# Fitting an antibody to the sulfurtransferase TusE

How do you grip a surface where charge and grease lie side by side? This site on TusE, a sulfurtransferase from Pseudomonadota, sets arginine and lysine among methionine and aromatic rings. A binder must cover the nonpolar parts while compensating any charges it takes out of water.

The target sequence: MVIAENEGISLSPEHWEVVRFVRDFYLEFNTSPAIRMLVKAMANKFGEEKGNSRYLYRLFPKGPAKQATKIAGLPKPVKCI

The starting antibody Fv: VH: QVQLVQSGAEVKKPGSSVKVSCKASGGNFRLYEISWVRQAPGQGLEYLGYILHVVGYERYNQKFKGRVTITADKSTSTAYMELSSLRSEDTAVYYCAREEEFEESNPEIIYWGQGTMVTVSS VL: DVVMTQSPLSLPVTLGQPASISCRSSQSIDEKEGDSILYWFQQRPGQSPRRLIYKISNRDSGVPDRFSGSGSGTDFTLKISRVEAEDVGVYYCMQSTIDSWTFGQGTKLEIK

Co-folded model of the target and the binder:
């Protein structure tokens, strides 16, 4: 909750769905998804109604991937080298 | 250092198929978006489609409707593009390219393969 | 479908002089939502394309500062402040969406 308040977000069920999805992504792939990968992964799992930038930026105005990752307590993505 | 190494040049007859490979080294292949682009002699760049193996996500340029298939093999870090029902106008250099994004604000790097010349002649 | 239209298609330039390449999109590009990204690529003779500019105006690592990108909406520009011999090649704008890439026709830059 402290991180969500620092980001200026009141967490709704839709927010938690995305935060949990980002956490599950990290647990499976050992990296947090960037915005375009998050959109594609969300579209694949939940359909295009939730897998689009308009939906995600409405929930996380300062950047869905960045804000969801911070709220999930995960490290930022690392470069694949 | 990330590298994309493509299979060698091919000469094909009309009506046949070609399958071009693109082996990635460096980085985590599971997280690569591998796109395919071609360039006919003296012409511009034309997009074919891409695969994002990590989520099983694929998209194709509708112009090629059913003739192009893009696949990937995680165990060999290799992507493939197969073009069927070849015509003379499919003569081109075929490139694979990697698009990678880590955060909304981070610069991303697109790295290109060396290209594979495919010549379709009767 | 998005169409990217470049102008001019052929651009002869004297060494040391500025060059400017225009790219027009058939649909407005709004990078704020992250759906569409505008790139500029350089392709030197006999080589694979190289990214110059991403997100309209950001130079890629190792790209000289004589290259700059600008624009908004449907109209975008790549500028080279002082053309050098190594700049010979074809320049492409490209729109990357979630589902596809769309290239402009290319602008061939040559030294007069």
């Amino acid at each position: 909750m402290v991180i969500a308040e620092n980001e200026g977000i009141s967490l709704s069920p839709e927010h938690w769905e995305v935060v949990r999805f980002v956490r599950d992504f990290y647990l499976e792939f050992n990296t947090s998804p960037a915005i375009r990968m998050l959109v594609k992964a969300m579209a694949n799992k939940f359909g295009e109604e939730k897998g689009n930038s308009r939906y995600l930026y409405r929930l996380f105005p300062k950047g869905p991937a960045k804000q969801a990752t911070k709220i999930a307590g995960l490290p930022k993505p690392v470069k694949c080298i | 250092q990330v590298q994309l190494v493509q299979s060698g040049a091919e000469v094909k007859k009309p009506g046949s198929s070609v399958k071009v490979s693109c082996k990635a080294s460096g980085g985590n292949f599971r997280l690569y978006e591998i796109s395919w682009v071609r360039q006919a002699p003296g012409q511009g760049l034309e997009y074919l489609g891409y695969i994002l193996h990590v989520v099983g996500y694929e998209r194709y340029n509708q112009k090629f409707k059913g003739r192009v298939t893009i696949t990937a093999d995680k165990s060999t870090s290799t992507a493939y593009m197969e073009l069927s029902s070849l015509r003379s106008e499919d003569t081109a250099v075929y490139y694979c390219a990697r698009e990678e994004e880590f955060e909304e604000s981070n610069p991303e790097i697109i790295y290109w393969g060396q290209g594979t010349m495919v010549t379709v002649s009767s | 479908d998005v169409v990217m239209t470049q102008s001019p298609l052929s651009l002869p330039v004297t060494l040391g002089q500025p060059a400017s390449i225009s790219c027009r999109s058939s649909q407005s590009i709004d990078e704020k939502e992250g759906d569409s990204i505008l790139y500029w690529f350089q392709q030197r003779p006999g080589q694979s394309p190289r990214r110059l500019i991403y997100k309209i105006s950001n130079r890629d690592s190792g790209v000289p500062d004589r290259f700059s990108g600008s624009g908004s909406g449907t109209d975008f520009t790549l500028k080279i402040s002082r053309v050098e011999a190594e700049d010979v090649g074809v320049y492409y704008c490209m729109q990357s969406t979630i589902d596809s890439w769309t290239f402009g026709q290319g602008t061939k830059l040559e030294i007069k």

All structures and outcomes here are computational predictions, untested by experiment. Heavy and light chain residues carry the prefixes H: and L:, target residues carry none, and numbering is sequential along each chain.

At the start, the heavy chain covers Phe29, Met37 and Lys40, while the light chain gathers around Arg36. Each variant is made from the best design so far, the working design, and compared with it.

## 1. H:Leu52Gln

Does H:Leu52Gln improve complementarity with the target? No, predicted binding is about the same. In CDR-H2, leucine lies against Met37 and Lys40, whereas the more polar glutamine keeps only Met37. Elsewhere, H:Arg30 leaves Phe29 and H:Glu101 gains a salt bridge to Arg36, so gains and losses may cancel. Leucine stays.

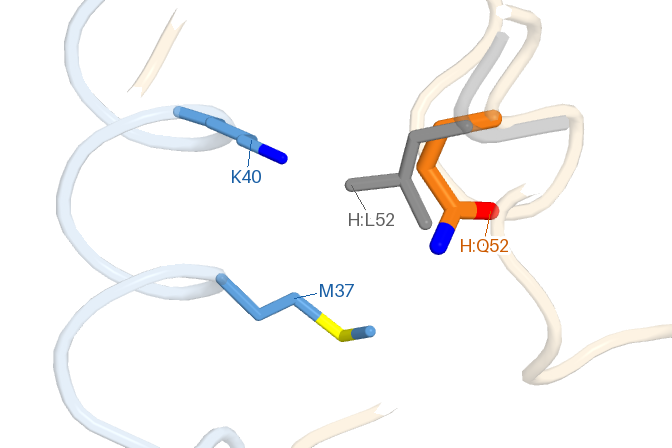
H:Leu52Gln, with the old side chain in gray, the new one in orange, and target Met37 and Lys40 in blue. Dashes in these pictures mark polar contacts in a single prediction; the text counts only contacts that most of the models share.

## 2. H:Leu31Ile and H:Glu103Gly

Is H:Leu31Ile together with H:Glu103Gly favourable or unfavourable? Neither; the pair looks neutral in the model. The CDR-H1 leucine rests on Thr31 and Met37, while isoleucine only grazes these and Phe29. In CDR-H3, H:103 stays marginal to Ala34 as either residue. H:Glu101 gains a hydrogen bond to the Met37 backbone without evident benefit, and neither substitution is kept.

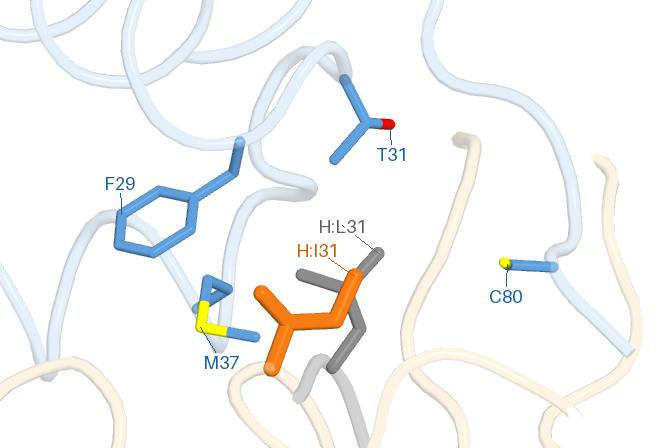
H:Leu31Ile with target Phe29, Thr31, Met37 and Cys80.

## 3. H:Tyr57Arg

Is binding better after H:Tyr57Arg, or not? Better, the prediction says. Both side chains lean on Lys40 from CDR-H2, so the local contact does not explain the gain. The additions lie elsewhere: H:Glu101 hydrogen-bonds to the Met37 backbone, and the L:Ile98 backbone to Lys40. Perhaps arginine lets the antibody settle more closely on this helix. This variant becomes the working design.

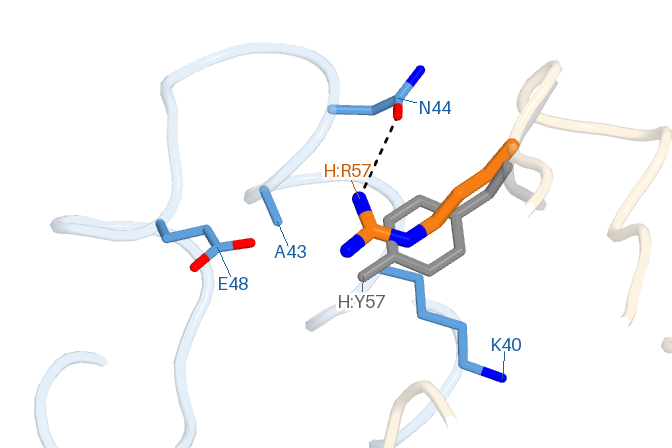
H:Tyr57Arg with target Lys40, Ala43, Asn44 and Glu48.

## 4. H:Phe102Asp

If we make H:Phe102Asp, do we lose affinity? No, computed affinity is kept. The CDR-H3 ring touches Lys79 and Cys80 near the end of the target chain, and aspartate reaches only Lys79. A negative charge near that lysine might offset the lost surface, although no salt bridge appears. The working design keeps phenylalanine.

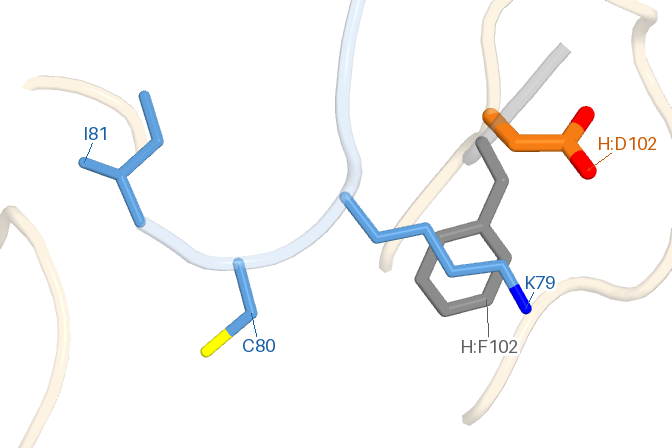
H:Phe102Asp with target Lys79, Cys80 and Ile81.

## 5. H:Glu100Ile

Does H:Glu100Ile confer improved recognition of the target? No, modelled recognition is unaffected. This CDR-H3 glutamate hardly reaches Cys80, while isoleucine settles against it. A nonpolar side chain is a reasonable partner for cysteine, but this peripheral contact seems to be worth little, and the substitution is dropped.

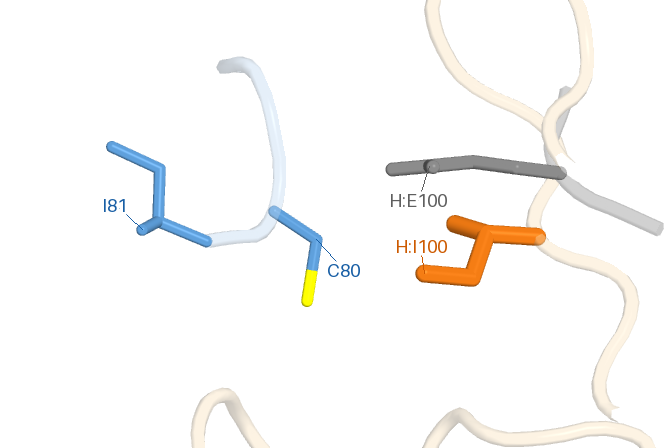
H:Glu100Ile with target Cys80 and Ile81.

## 6. L:Ser36Asp

Does L:Ser36Asp make the antibody less effective at binding? No, it is predicted to be equally effective. An acid in CDR-L1 could in principle pair with the target's Arg36, but aspartate, like serine, only brushes it. Meanwhile H:Glu101 loses contact with Ala34 and Ile35, and its hydrogen bond to the Arg36 backbone, at no apparent net cost. Serine remains.

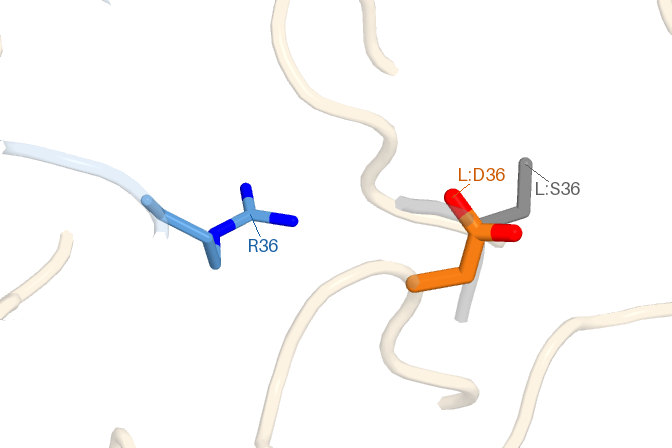
L:Ser36Asp with target Arg36.

## 7. H:Phe102Trp

Does H:Phe102Trp give a more complementary interface? No, computed binding is essentially unchanged. The larger ring gives up phenylalanine's contacts with Lys79 and Cys80 and merely skims Ala34, while H:Glu101 trades Ile35 for Met37. Taken with the aspartate variant, this suggests that little depends on the H:102 side chain at this stage. Phenylalanine is retained.

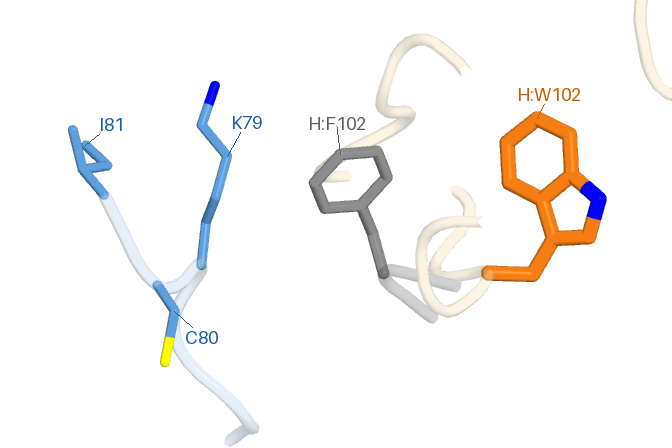
H:Phe102Trp with target Lys79, Cys80 and Ile81.

## 8. L:Ile98Asp

Would you call L:Ile98Asp favourable or unfavourable for binding? Unfavourable, by the prediction. From CDR-L3, isoleucine spans Arg36, Val39 and Lys40. Aspartate keeps the Val39 contact and the backbone hydrogen bond to Lys40, and adds a salt bridge to Arg36 and a hydrogen bond to Ser53.

Why is that not enough? Arginine and lysine have long hydrocarbon stems, and the packing against both residues is gone. The new polar bonds probably cannot repay both that loss and the cost of stripping water from a carboxylate. Isoleucine stays.

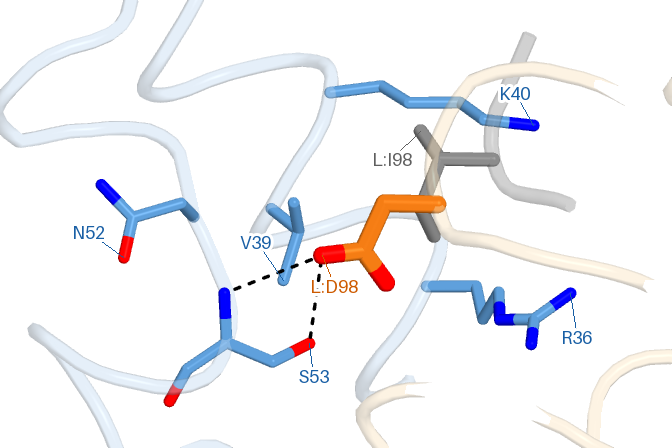
L:Ile98Asp with target Arg36, Val39, Lys40 and Ser53.

## 9. H:Tyr50Trp and H:Glu101Asp

Is binding better after H:Tyr50Trp and H:Glu101Asp? No, it is predicted to be worse. Either ring at H:50, in CDR-H2, lies against Lys40. In CDR-H3, the shorter acid keeps its hydrogen bonds to the Arg36 and Met37 backbone but shifts its packing from Ile35 to Met37. Elsewhere, H:Arg57 loses Lys40 and H:Phe102 loses Lys79.

The bulkier ring may crowd a neighbour, or the shorter acid may tug its loop out of place. We cannot separate the two, and neither is carried forward.

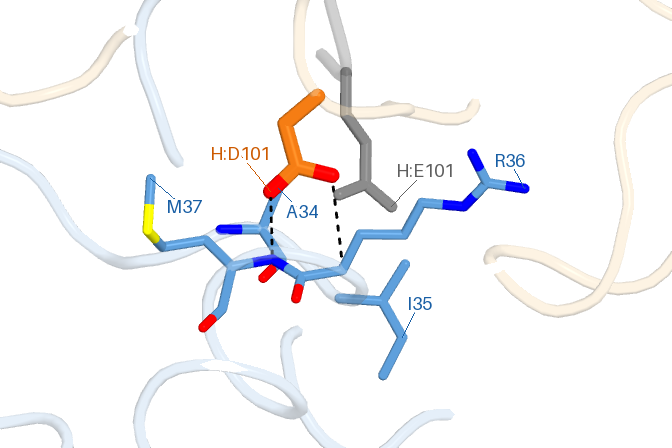
H:Glu101Asp with target Ala34, Ile35, Arg36 and Met37.

## 10. H:Ile109Tyr and L:Glu33Tyr

If we make H:Ile109Tyr and L:Glu33Tyr, do we lose affinity? No, in the model we gain it. In CDR-H3, isoleucine has no lasting target contact, and tyrosine just reaches Lys79. In CDR-L1, tyrosine keeps glutamate's backbone hydrogen bond to Ser53 and its contact with the target's Tyr57. H:Val54 also picks up Phe25.

A ring may suit Tyr57 better than a carboxylate does, but neither substitution can be credited alone. Both enter the working design.

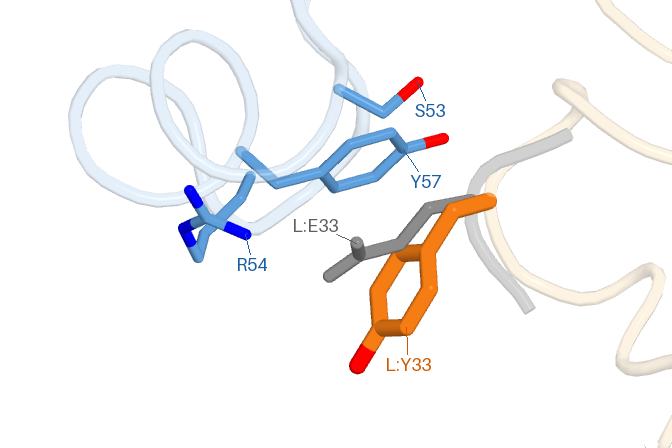
L:Glu33Tyr with target Ser53, Arg54 and Tyr57.

## 11. H:Tyr109Trp

Does H:Tyr109Trp improve recognition of TusE? No, predicted recognition holds level. Tryptophan turns a glancing encounter with Lys79 into real packing, but H:Arg30 loses a salt bridge to Glu28. These changes may offset each other, or both may be minor. Tyrosine keeps its place.

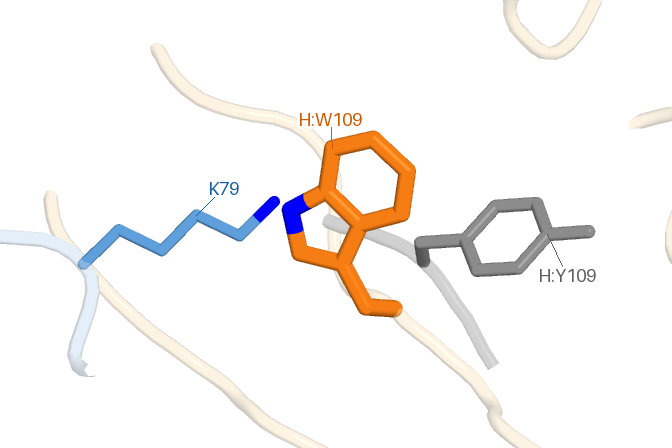
H:Tyr109Trp with target Lys79.

## 12. L:Lys32Met

Does L:Lys32Met render the binder less effective? No, it is expected to bind about as well. Lysine and methionine both sit at the fringe of the target's Tyr57, so this CDR-L1 charge probably matters little. H:Glu103 gains a contact with Ala34, but the working design is unchanged.

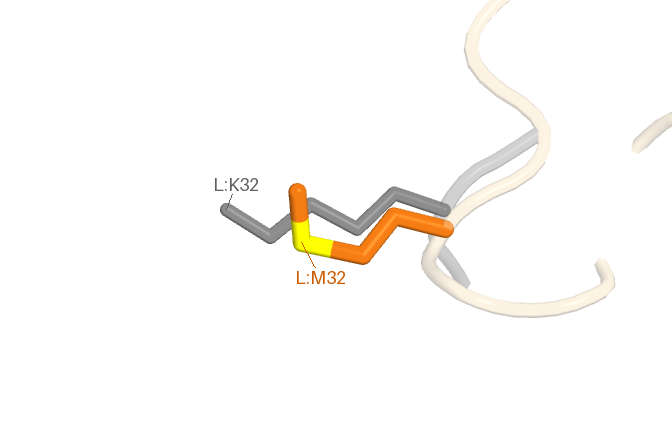
L:Lys32Met, with no target residue near enough to be drawn.

## 13. H:Leu31Ile

Does H:Leu31Ile, this time alone, improve complementarity? Yes, predicted binding improves. Leucine now contacts Phe25, Phe29 and Thr31, and isoleucine keeps the rings. H:Asn28 replaces H:Arg30 against Phe29. H:Glu101 exchanges its packing against Ala34 for a backbone-to-backbone hydrogen bond, and its bond to the Arg36 backbone for a salt bridge with that residue.

Isoleucine branches closer to the main chain, which may reseat the neighbouring loops. Why, then, is variant 2 neutral? It also carries H:Glu103Gly and lacks the substitutions adopted since, and either difference could matter. H:Ile31 joins the working design.

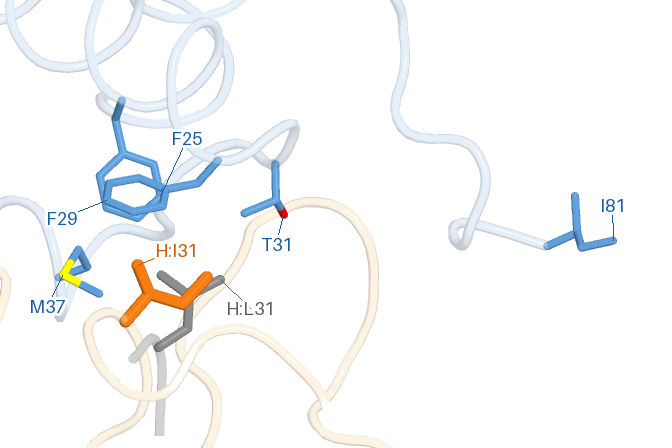
H:Leu31Ile with target Phe25, Phe29, Thr31 and Met37.

## 14. H:Gly56Thr and H:Phe102Leu

Are H:Gly56Thr and H:Phe102Leu, taken together, favourable or unfavourable? Neither; the computed effect is neutral. In CDR-H2, H:56 bonds to Asn44 through its backbone, which threonine also supplies. H:Phe102 by now lies against Phe25 and Thr31, and leucine covers the same residues. H:Val55 shifts its packing from Asn44 to Phe21 and Lys40, and H:Arg30 regains Phe29. With both local roles preserved, a tie is plausible, and the pair is set aside.

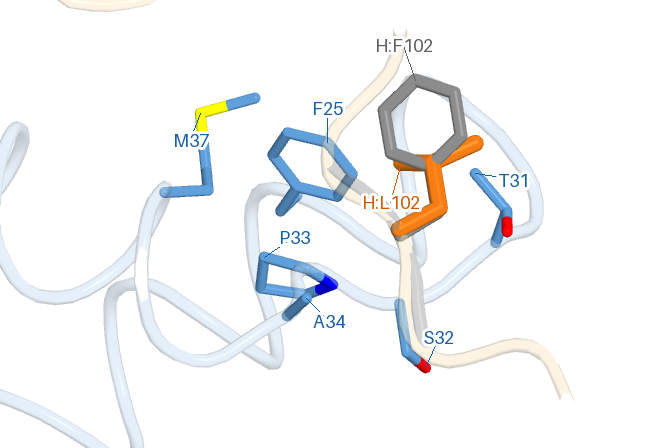
H:Phe102Leu with target Phe25, Thr31, Ser32 and Met37.

## 15. H:Asn106Gly

Is binding better after H:Asn106Gly, or not? Not better; the prediction is about the same. This CDR-H3 asparagine has no stable target contact, and glycine only approaches Ile35. H:Glu101 loses its backbone bond to Ala34 and its salt bridges to Arg36 and Lys40, but H:Glu99 takes up Arg36, which may compensate. Asparagine stays.

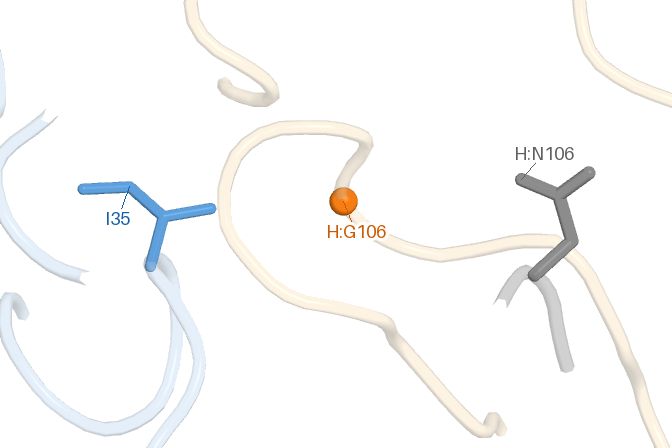
H:Asn106Gly with target Ile35, the old binder superimposed on the new pose.

## 16. L:Tyr33Phe

If we make L:Tyr33Phe, does affinity fall? No, modelled affinity is maintained. Both CDR-L1 rings rest against the target's Tyr57, which suggests that the hydroxyl is dispensable. The working design keeps tyrosine.

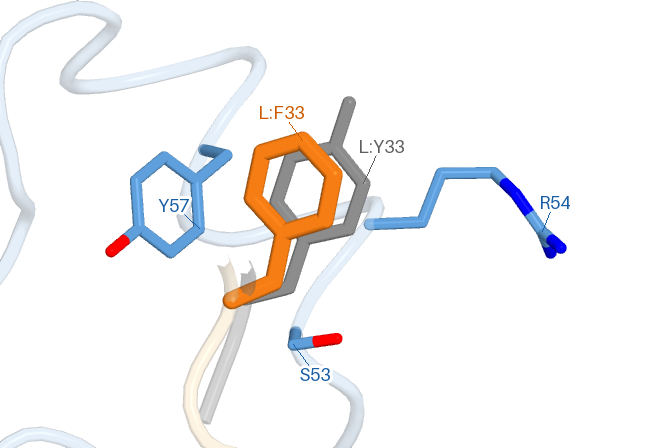
L:Tyr33Phe with target Ser53, Arg54 and Tyr57.

## What does this target want?

The best design in the series is variant 13, carrying H:Leu31Ile, H:Tyr57Arg, H:Ile109Tyr and L:Glu33Tyr. It ranks far above the start in predicted binding, and its interface is modelled with confidence.

Its sequence: VH: QVQLVQSGAEVKKPGSSVKVSCKASGGNFRIYEISWVRQAPGQGLEYLGYILHVVGRERYNQKFKGRVTITADKSTSTAYMELSSLRSEDTAVYYCAREEEFEESNPEYIYWGQGTMVTVSS VL: DVVMTQSPLSLPVTLGQPASISCRSSQSIDEKYGDSILYWFQQRPGQSPRRLIYKISNRDSGVPDRFSGSGSGTDFTLKISRVEAEDVGVYYCMQSTIDSWTFGQGTKLEIK

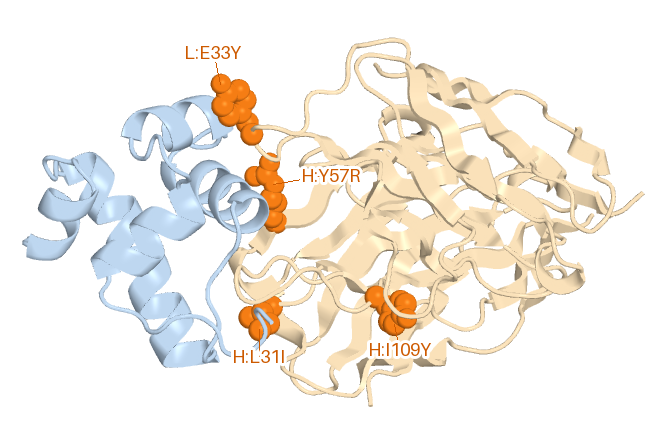
The final complex, with the target in pale blue, the binder in pale orange, and side chains that differ from the start as orange spheres.

At the centre, the predictions favour treating Arg36 and Lys40 as both charged and greasy. H:Glu33 and H:Glu101 supply salt bridges, while H:Tyr50, H:Leu52, L:Ile37 and L:Ile98 supply packing. Keep L:98 nonpolar, and avoid combining tryptophan at H:50 with aspartate at H:101.

Around that centre, they favour branched nonpolar side chains, H:Ile31 and H:Val54, against Phe25 and Phe29. Arginine is preferred to tyrosine at H:57, where in the final model it hydrogen-bonds to Asn44 and pairs with Glu48. Either tyrosine or phenylalanine at L:33 suits the target's Tyr57, although the gain from a ring there is seen only alongside H:Tyr109.

The predictions give little reward for extra contact with Lys79 or Cys80, and they tolerate varied side chains at H:102. They also warn against judging a substitution by the bonds it adds: a new salt bridge can be a poor trade when it displaces nonpolar packing in the middle of the interface.